# Supplementary Note: Single and Paired Replacements in a Minibinder Against a YafO Family Toxin

The target is a type II toxin-antitoxin system YafO family toxin from *Stenotrophomonas*.

Target sequence: MTVYLTNELRQALVDAGQNPDDLADLFEAWKARPEDEFNSPFFGKDGAYDYPKVYGERPLRHVHLPPLASKSAKERWRLDFLRRRMKRSNRALVYASRRNGDHLLIAVFDDPPGAHSTARNEPALMKRLAGIADAFIQDGVVVV

Starting minibinder, the first baseline: VDEDAEPEELIAELVERLRAARGDERAAIELMFEYYIALGDRAREYDFPIAAIVEREERRARR

Predicted starting complex, target first:
């Protein structure tokens, strides 16, 4: 299993003062365990976006990230973890997965403006990201 | 935990407490949440680093 980042995401994380390798390591550790959306205190609800489709497939996946907006939202996330409830937030990591077990991390949808709002209101962005995901799935391309 | 402390101080304290916990996974998760909450609005810069620090210290403890 290898976890890649797009150069665009890597640069965005560096620009925000974060270490991209920290995110990659965290994602690798999560995927190395038996899959269970309740196993991670950090990664929450995980699934494929229904749209856009590329050649009839749904190439984009997303996983919710811990909220940053308020202490009460953080406490809800903690409580959801402890009670084995689905952890939901308005922040998401967008990624793609190959059948061979490799992953490409593509974008973080932050709040503000919110991951759900971004996915709904940015169809050109979503189409571009789906193209990146499909190229990775089909050909192993990691966008420079 | 002093929520007014500088983030760097909170991170150093977290590392110390994780090492003192010596690989207790439950304690490590509780520490992660304690510092995630203590950073308040500052968590954006430290969101991934906190979780990554915890994961690294847990791996170190399992060796």
């Amino acid at each position: 299993m290898t976890v890649y980042l797009t150069n665009e995401l890597r640069q965005a994380l560096v620009d925000a003062g974060q270490n991209p390798d920290d995110l990659a390591d965290l994602f690798e550790a999560w995927k190395a365990r038996p899959e269970d959306e309740f196993n991670s205190p950090f990664f929450g609800k995980d699934g494929a976006y229904d749209y856009p489709k590329v050649y009839g497939e749904r190439p984009l996946r997303h996983v919710h990230l811990p909220p940053l907006a308020s202490k009460s939202a953080k406490e809800r996330w903690r409580l959801d973890f402890l009670r084995r409830r689905m952890k939901r937030s308005n922040r998401a990591l967008v990624y793609a997965s190959r059948r061979n077990g490799d992953h490409l991390l593509i974008a973080v949808f932050d709040d503000p403006p919110g991951a759900h709002s971004t996915a709904r209101n940015e169809p050109a962005l979503m189409k571009r990201l789906a193209g990146i995901a499909d190229a990775f799935i089909q050909d192993g391309v990691v966008v420079v | 935990v002093d929520e007014d402390a500088e983030p760097e101080e909170l991170i150093a304290e977290l590392v110390e407490r994780l090492r003192a916990a010596r690989g207790d996974e439950r304690a490590a998760i509780e520490l992660m949440f304690e510092y995630y909450i203590a950073l308040g609005d500052r968590a954006r810069e430290y969101d991934f680093p906190i979780a990554a620090i915890v994961e690294r210290e847990e791996r170190r403890a399992r060796r």

Every structure and every effect on binding described here was computed, not measured at the bench.

## 1. Glu25→Gln

Glu25 lay on helix 2 of the binder, where its negative charge formed a salt bridge with Arg33 of the target. The replacement kept nearly the same size but removed the charge.

The variant is expected to bind about as well as the baseline, which was left unchanged. Gln25 made no lasting contact with the target. Elsewhere, binder Arg56 gained a salt bridge with target Asp25, which may have made up for the lost ion pair.

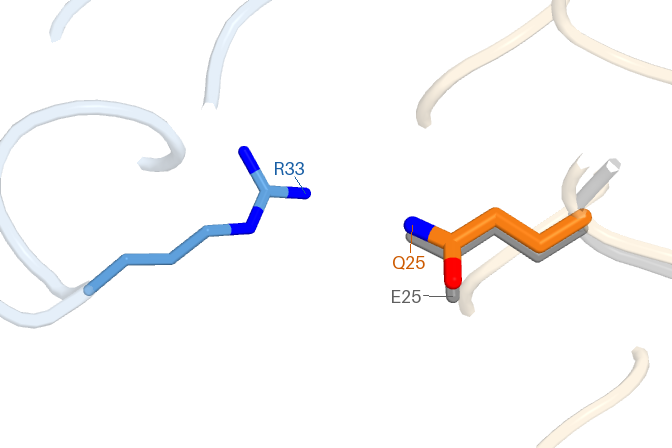
Close-up of Glu25→Gln near target Arg33, with the old side chain in gray, the new one in orange and the target residue in blue. Throughout, dashed lines are the polar contacts of just the one model drawn; a bond that most other predictions lack is treated as absent in the text.

## 2. Phe33→Ala + Glu55→Tyr

Phe33, on helix 2, packed against Pro41, Arg78 and Phe81 of the target. Glu55, on helix 3, rested on target Ala29 and formed a salt bridge with target Arg33. This variant cut the first side chain down to a methyl group and exchanged the second, an acid, for an aromatic ring.

The pair is predicted to destabilize the complex severely, and neither replacement was kept. The model did not settle on a reliable binding arrangement, so no new contacts can be read from it. Loss of the large Phe33 ring and loss of the Glu55 charge are both plausible causes, and this variant cannot separate them.

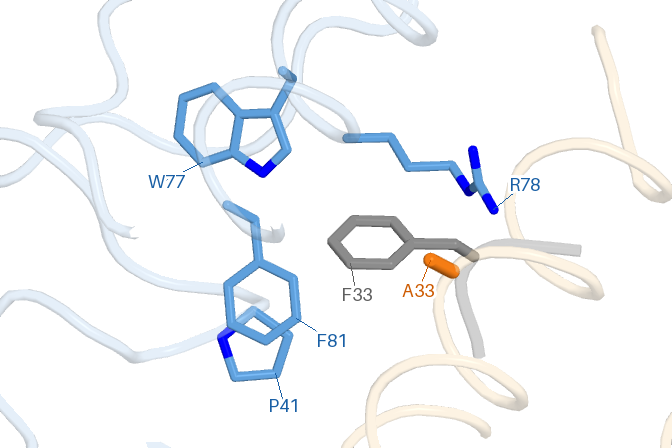
Close-up of Phe33→Ala with target residues Pro41, Trp77, Arg78 and Phe81.

## 3. Met32→Phe

Met32, on helix 2, packed against target Pro41. The replacement exchanged a flexible thioether chain for an aromatic ring.

This variant is expected to be a stronger binder than the starting design, by a clear margin, and Phe32 was carried into the baseline. The new ring kept its contact with Pro41 and added one with target Phe42, while binder Glu55 lost its salt bridge with target Arg33. A likely reason for the gain is that an aromatic side chain suits a nonpolar surface made of a proline and another aromatic ring.

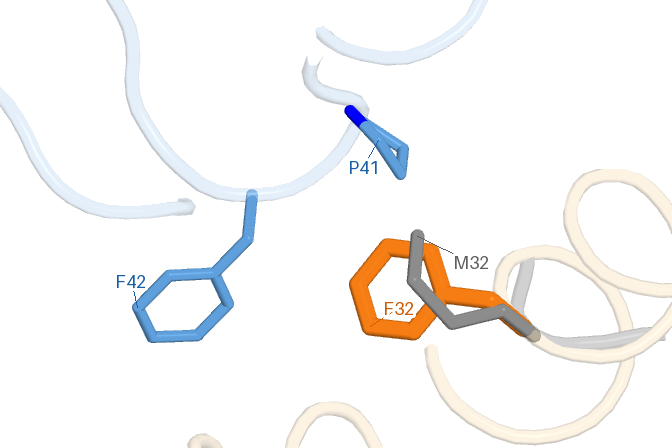
Close-up of Met32→Phe with target residues Pro41 and Phe42.

## 4. Ile29→Met + Gly40→Thr

Both positions were on helix 2. Ile29 packed against target Pro41 and Phe81. Gly40, having no side chain, reached the target only through a backbone hydrogen bond to Lys74.

Together the replacements are predicted to stabilize the complex clearly, and both joined Phe32 in the baseline. Met29 touched the same two target residues as Ile29 had. Thr40 packed on target Leu68 and formed a hydrogen bond to Lys74. Nearby, binder Phe33 reached Trp77 and Ile37 reached Glu75, although Tyr36 lost its backbone hydrogen bond to Lys74 and Arg44 lost a hydrogen bond to the backbone of Asp111. The new contacts at position 40 suggest that threonine helped, being both small and able to hydrogen bond, but the two contributions were not separated.

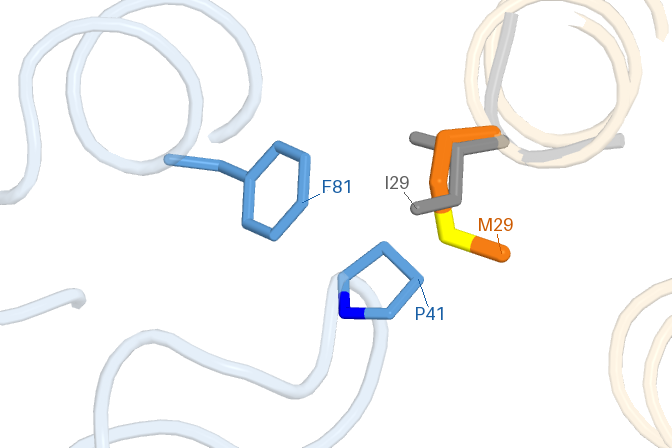
Close-up of Ile29→Met with target residues Pro41 and Phe81.

## 5. Glu3→Asp

Glu3 sat in a loop near the start of the binder and, in the current baseline, made only slight contact with target Lys71. Aspartate carries the same charge on a shorter side chain.

The variant is expected to be a far weaker binder, so Glu3 was retained. Asp3 no longer held any contact with the target, perhaps because it is too short to reach Lys71. That small loss does not explain so large a drop. Changes also appeared farther away: Thr40 gave up Leu68 and its hydrogen bond to Lys74 and touched Ser70 instead, and Glu45 lost a backbone hydrogen bond to Gln18. Tyr36 regained its backbone hydrogen bond to Lys74, and Ile37 packed on Arg78.

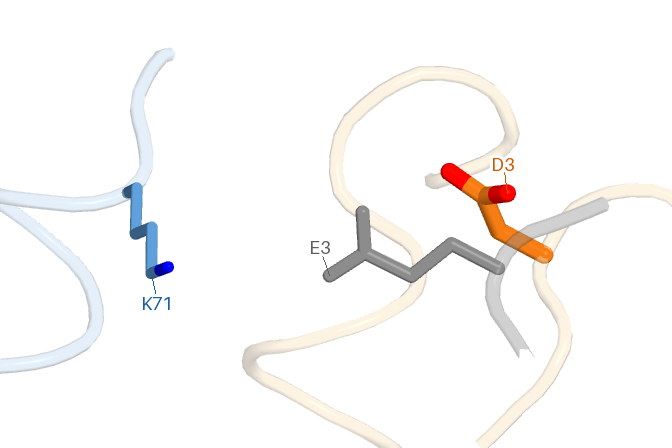
Close-up of Glu3→Asp near target Lys71.

## 6. Phe33→His

In the baseline, Phe33 on helix 2 packed against four target residues: Pro41, Trp77, Arg78 and Phe81. Histidine is also aromatic, but its ring is smaller and more polar.

This replacement is predicted to destabilize the complex, and Phe33 stayed. His33 kept its contacts with Pro41, Arg78 and Phe81 but lost Trp77. Two contacts appeared elsewhere, a salt bridge from binder Glu25 to target Arg33 and packing of Glu30 on Leu82, without rescuing the prediction. A polar ring is probably a poorer match for this largely nonpolar site.

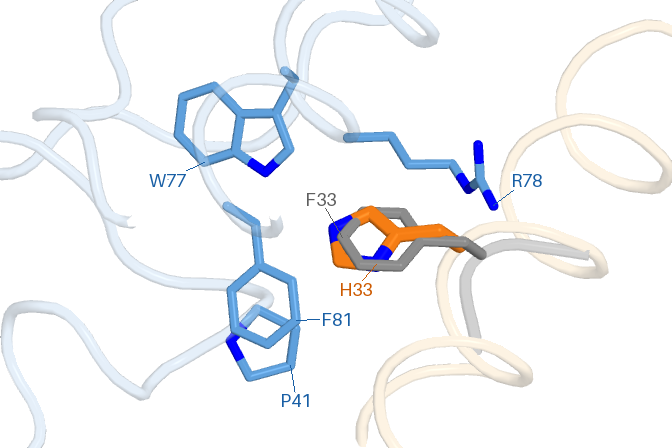
Close-up of Phe33→His with target residues Pro41, Trp77, Arg78 and Phe81.

## 7. Thr40→Lys

Thr40, on helix 2, packed on target Leu68 and hydrogen bonded to target Lys74. The replacement put a long, positively charged chain in its place.

The variant is expected to be a far weaker binder, and Thr40 remained in the baseline. Lys40 kept only a backbone hydrogen bond to Lys74 and lost Leu68. Tyr36 and Arg44 gained backbone hydrogen bonds, to Lys74 and Gln18 respectively, but Arg44 lost its packing on Leu68, Ile37 its contact with Lys74, and Glu45 its backbone hydrogen bond to Gln18. Repulsion between two lysines is a likely part of the problem.

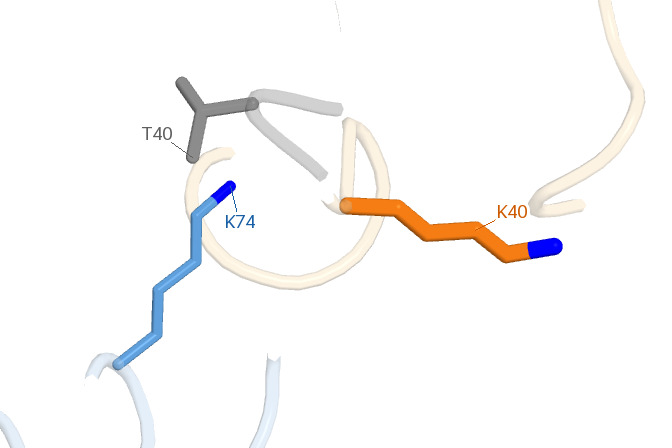
Close-up of Thr40→Lys near target Lys74, with the old binder laid onto the new pose.

## 8. Phe33→Tyr

Position 33 was varied again, starting from the same phenylalanine packed among Pro41, Trp77, Arg78 and Phe81 of the target. Tyrosine keeps the ring and adds a hydroxyl group.

No meaningful change in binding is predicted, and the baseline kept Phe33. Tyr33 preserved all four packing contacts, and its side chain added a hydrogen bond to the backbone of Pro41. Binder Phe48 also came to rest on target Leu26. The extra hydrogen bond may have been offset by the cost of burying a polar group.

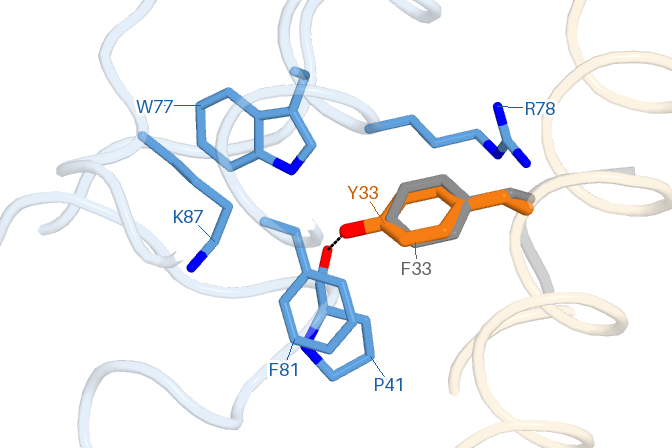
Close-up of Phe33→Tyr with target residues Pro41, Trp77, Arg78, Phe81 and Lys87.

## 9. Arg59→His

Arg59 lay on helix 3 and made only slight contact with Asp25 and Ala29 of the target. Histidine is shorter and less reliably charged.

The variant is predicted to destabilize the complex severely, so Arg59 was kept. His59 held no lasting contact with the target. Away from the site, Thr40 lost both Leu68 and its hydrogen bond to Lys74, and Arg44 lost Leu68. In return, Glu25 formed a salt bridge with Arg33, Tyr36 a backbone hydrogen bond to Lys74, and Ile37 a contact with Arg78. Weaker attraction to the acidic Asp25 may contribute, but the contacts do not account for the size of the effect.

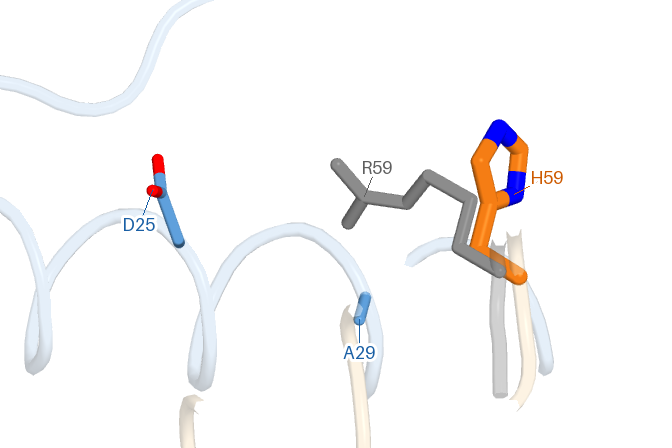
Close-up of Arg59→His with target residues Asp25 and Ala29.

## 10. Phe48→Ile

Phe48, on helix 3, packed against Leu13, Gln18, Leu23, Phe42 and Leu65 of the target. The replacement substituted a smaller, branched aliphatic side chain for the ring.

The variant is expected to be a stronger binder, again by a clear margin, and Ile48 entered the baseline alongside Met29, Phe32 and Thr40. Ile48 retained Gln18 and Leu23, gained Asp22, and gave up Leu13, Phe42 and Leu65. Binder Glu55 now packed on target Leu26, while Arg56 lost its salt bridge with target Asp25. A count of contacts would not have foretold this gain; the smaller side chain may simply fit with less crowding.

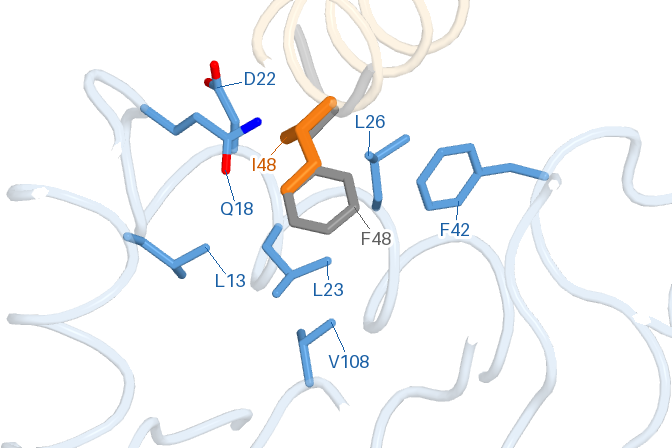
Close-up of Phe48→Ile with target residues Leu13, Gln18, Asp22, Leu23, Leu26, Phe42 and Val108.

## 11. Ile37→Val

Ile37, on helix 2, packed against Lys71, Lys74 and Glu75 of the target. Valine is one carbon smaller.

The two designs are predicted to bind about equally well, and Ile37 was retained. Val37 still covered Lys71 and Lys74 but no longer met Glu75. Glu45 gained packing on Gln18, and Asp47 lost its contact with Leu68. The shorter side chain probably preserved most of the nonpolar cover that isoleucine gave.

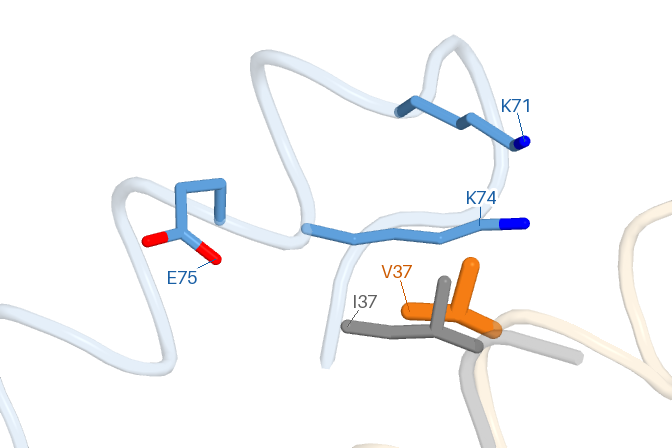
Close-up of Ile37→Val with target residues Lys71, Lys74 and Glu75.

## 12. Met29→Val

Met29, on helix 2, packed against target Pro41 and Phe81. This replacement returned a branched aliphatic residue to the position, one carbon smaller than the original isoleucine.

Predicted binding was essentially level with the baseline, which kept Met29. Val29 touched the same two target residues. The site appears to need a nonpolar side chain more than any particular shape.

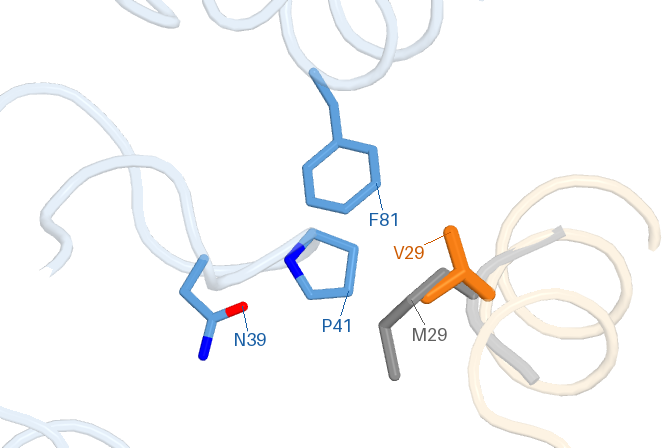
Close-up of Met29→Val with target residues Asn39, Pro41 and Phe81.

## 13. Arg44→Pro

Arg44, near the start of helix 3, packed on target Leu68 and formed a salt bridge with target Asp110. It also lay close to target Arg91, which has the same charge.

The replacement is expected to leave binding much as it was, and Arg44 stayed in the baseline. Pro44 kept the packing on Leu68 but lost the salt bridge. Removing the arginine also removed its repulsion with Arg91, so the two charge effects may have roughly cancelled.

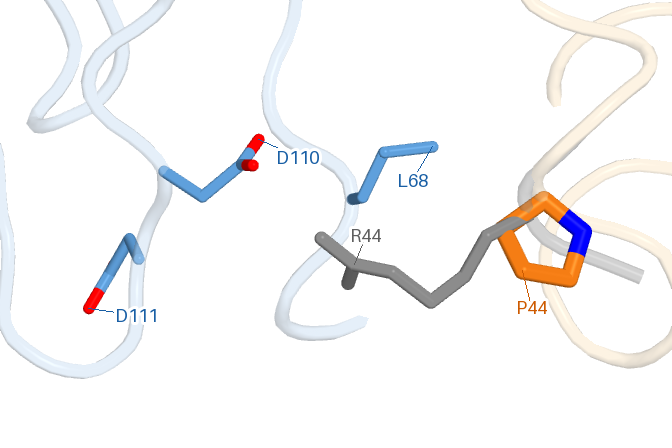
Close-up of Arg44→Pro with target residues Leu68, Asp110 and Asp111.

## 14. Phe33→Trp

Phe33 still packed against Pro41, Trp77, Arg78 and Phe81 of the target. Tryptophan replaced its single ring with a larger, fused pair.

The variant is predicted to destabilize the complex severely, and Phe33 was kept. Trp33 held on to Pro41, Trp77 and Arg78 but lost Phe81. Its neighbor Phe32 lost target Phe42, while Ala52 gained a contact with Leu26. The bulkier side chain is probably too large for a space that phenylalanine and tyrosine both fit.

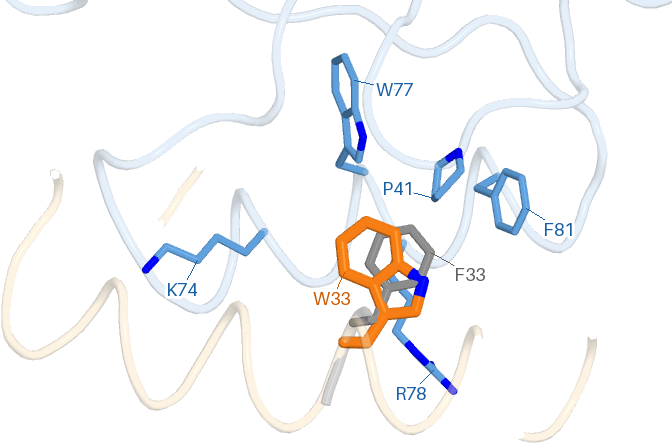
Close-up of Phe33→Trp with target residues Pro41, Lys74, Trp77, Arg78 and Phe81.

## 15. Tyr46→Gly + Glu58→Gly

Both residues were on helix 3, and neither made a lasting contact with the target. The variant replaced each with glycine, which has no side chain.

Together they are expected to make a weaker binder, and both original residues were retained. Gly46 came only marginally close to Gln18, and Gly58 touched nothing. Tyr36 lost its hydrogen bond to the backbone of Pro66 and its packing on Leu68, and Ile37 lost Lys74. Thr40 gained a backbone hydrogen bond to Lys74, and Asp47 a contact with Phe42. Since glycine makes helices more flexible, a loosened helix 3 is a reasonable suspicion, though the share of each replacement is unknown.

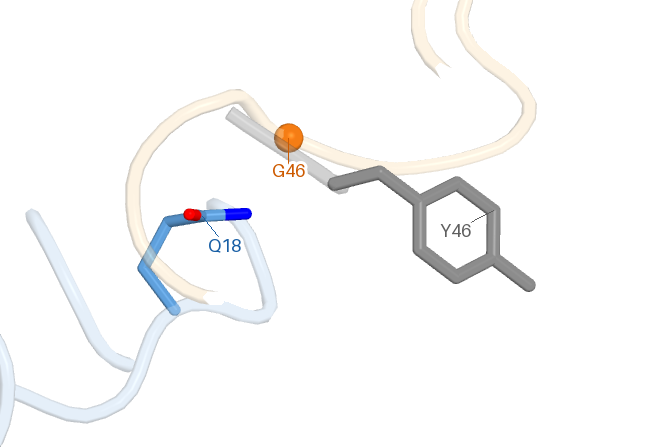
Close-up of Tyr46→Gly near target Gln18.

## 16. Asp47→Ala + Ile48→Lys

These neighbors sat on helix 3. Asp47 hydrogen bonded to Gln18, packed on Leu68 and formed a salt bridge with Arg91 of the target. Ile48 packed against target Gln18, Asp22 and Leu23. The variant removed the acid and put a positive charge where the nonpolar side chain had been.

The pair is predicted to destabilize the complex severely, and neither replacement was adopted. Ala47 kept only a marginal contact with Leu68, and Lys48 lay near the like-charged Arg91. Tyr36 lost both its hydrogen bond to the backbone of Pro66 and its packing on Leu68, and Thr40 also lost Leu68. A new salt bridge from Glu3 to Lys71, a backbone hydrogen bond from Tyr36 to Lys74 and packing of Ile37 on Arg78 did not compensate. The likely cause is the swing toward positive charge beside Arg91, but the two replacements cannot be judged separately.

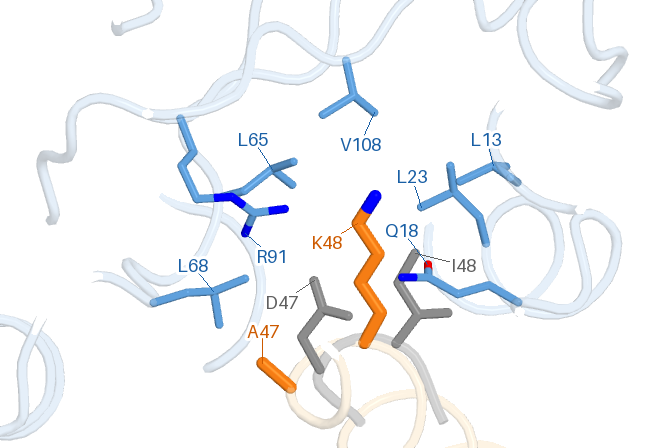
Close-up of Asp47→Ala + Ile48→Lys with target residues Leu13, Gln18, Leu23, Leu65, Leu68, Arg91 and Val108.

## 17. Asp41→Ala

Asp41, at the end of helix 2, made only slight contact with target Lys74. Alanine removed its charge and most of its side chain.

Binding is predicted to be about the same, and the baseline kept Asp41. Ala41 remained just as marginal a neighbor of Lys74, while Asp47 lost its packing on Leu68. The acid was probably too loosely engaged with the lysine to matter much.

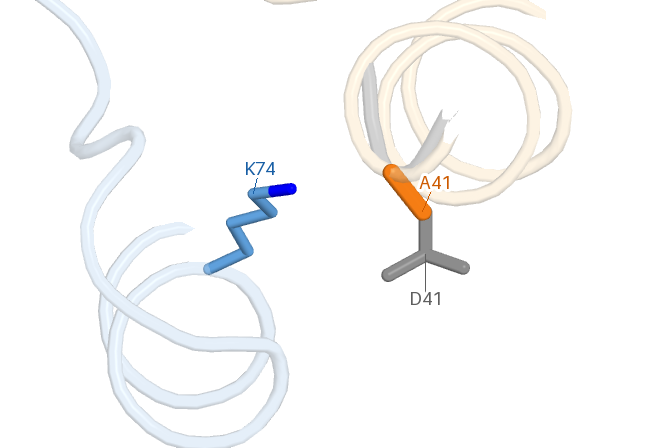
Close-up of Asp41→Ala near target Lys74.

## Final design and what the target favors

The best design overall carried four replacements relative to the start: Ile29→Met, Met32→Phe, Gly40→Thr and Phe48→Ile. It is expected to be a far stronger binder than the starting design, and its modelled interface is confident.

Final minibinder sequence: VDEDAEPEELIAELVERLRAARGDERAAMELFFEYYIALTDRAREYDIPIAAIVEREERRARR

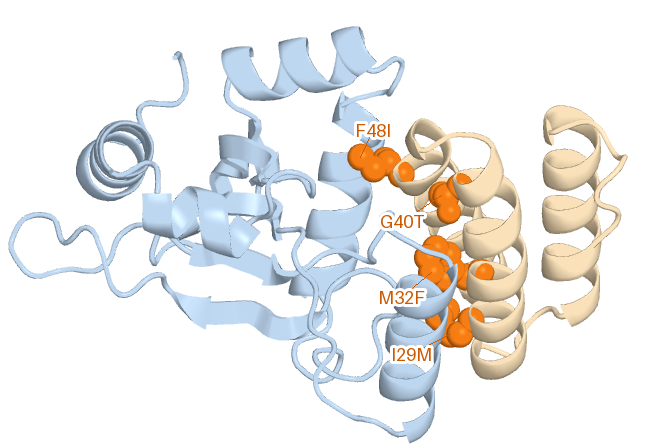
The whole final complex, with the target in pale blue, the binder in pale orange and the side chains that differ from the start shown as orange spheres.

The predictions favor a nonpolar face on helix 2 against target Pro41, Phe42, Trp77 and Phe81. Position 32 favors phenylalanine over methionine. Position 33 wants a single ring of the right size: phenylalanine and tyrosine served equally well, histidine was worse and tryptophan much worse. Position 29 accepted methionine or valine alike, and position 37 isoleucine or valine.

Near target Lys74 and Leu68, the predictions favor threonine at position 40 and warn against lysine. Threonine's own benefit remains uncertain because it arrived together with Met29. On helix 3, position 48 favors isoleucine over phenylalanine. Asp47 is worth keeping for its modelled contacts with target Gln18 and Arg91, though it was tested only together with Ile48→Lys.

Not every charged contact mattered equally. Changes at Glu25, Arg44 and Asp41 cost little, whereas modest changes at Glu3 and Arg59 were predicted to be very costly for reasons the contacts leave unclear. Those two are best left alone. So is the pair Tyr46 and Glu58, whose joint replacement by glycine weakened predicted binding even though neither residue held the target directly.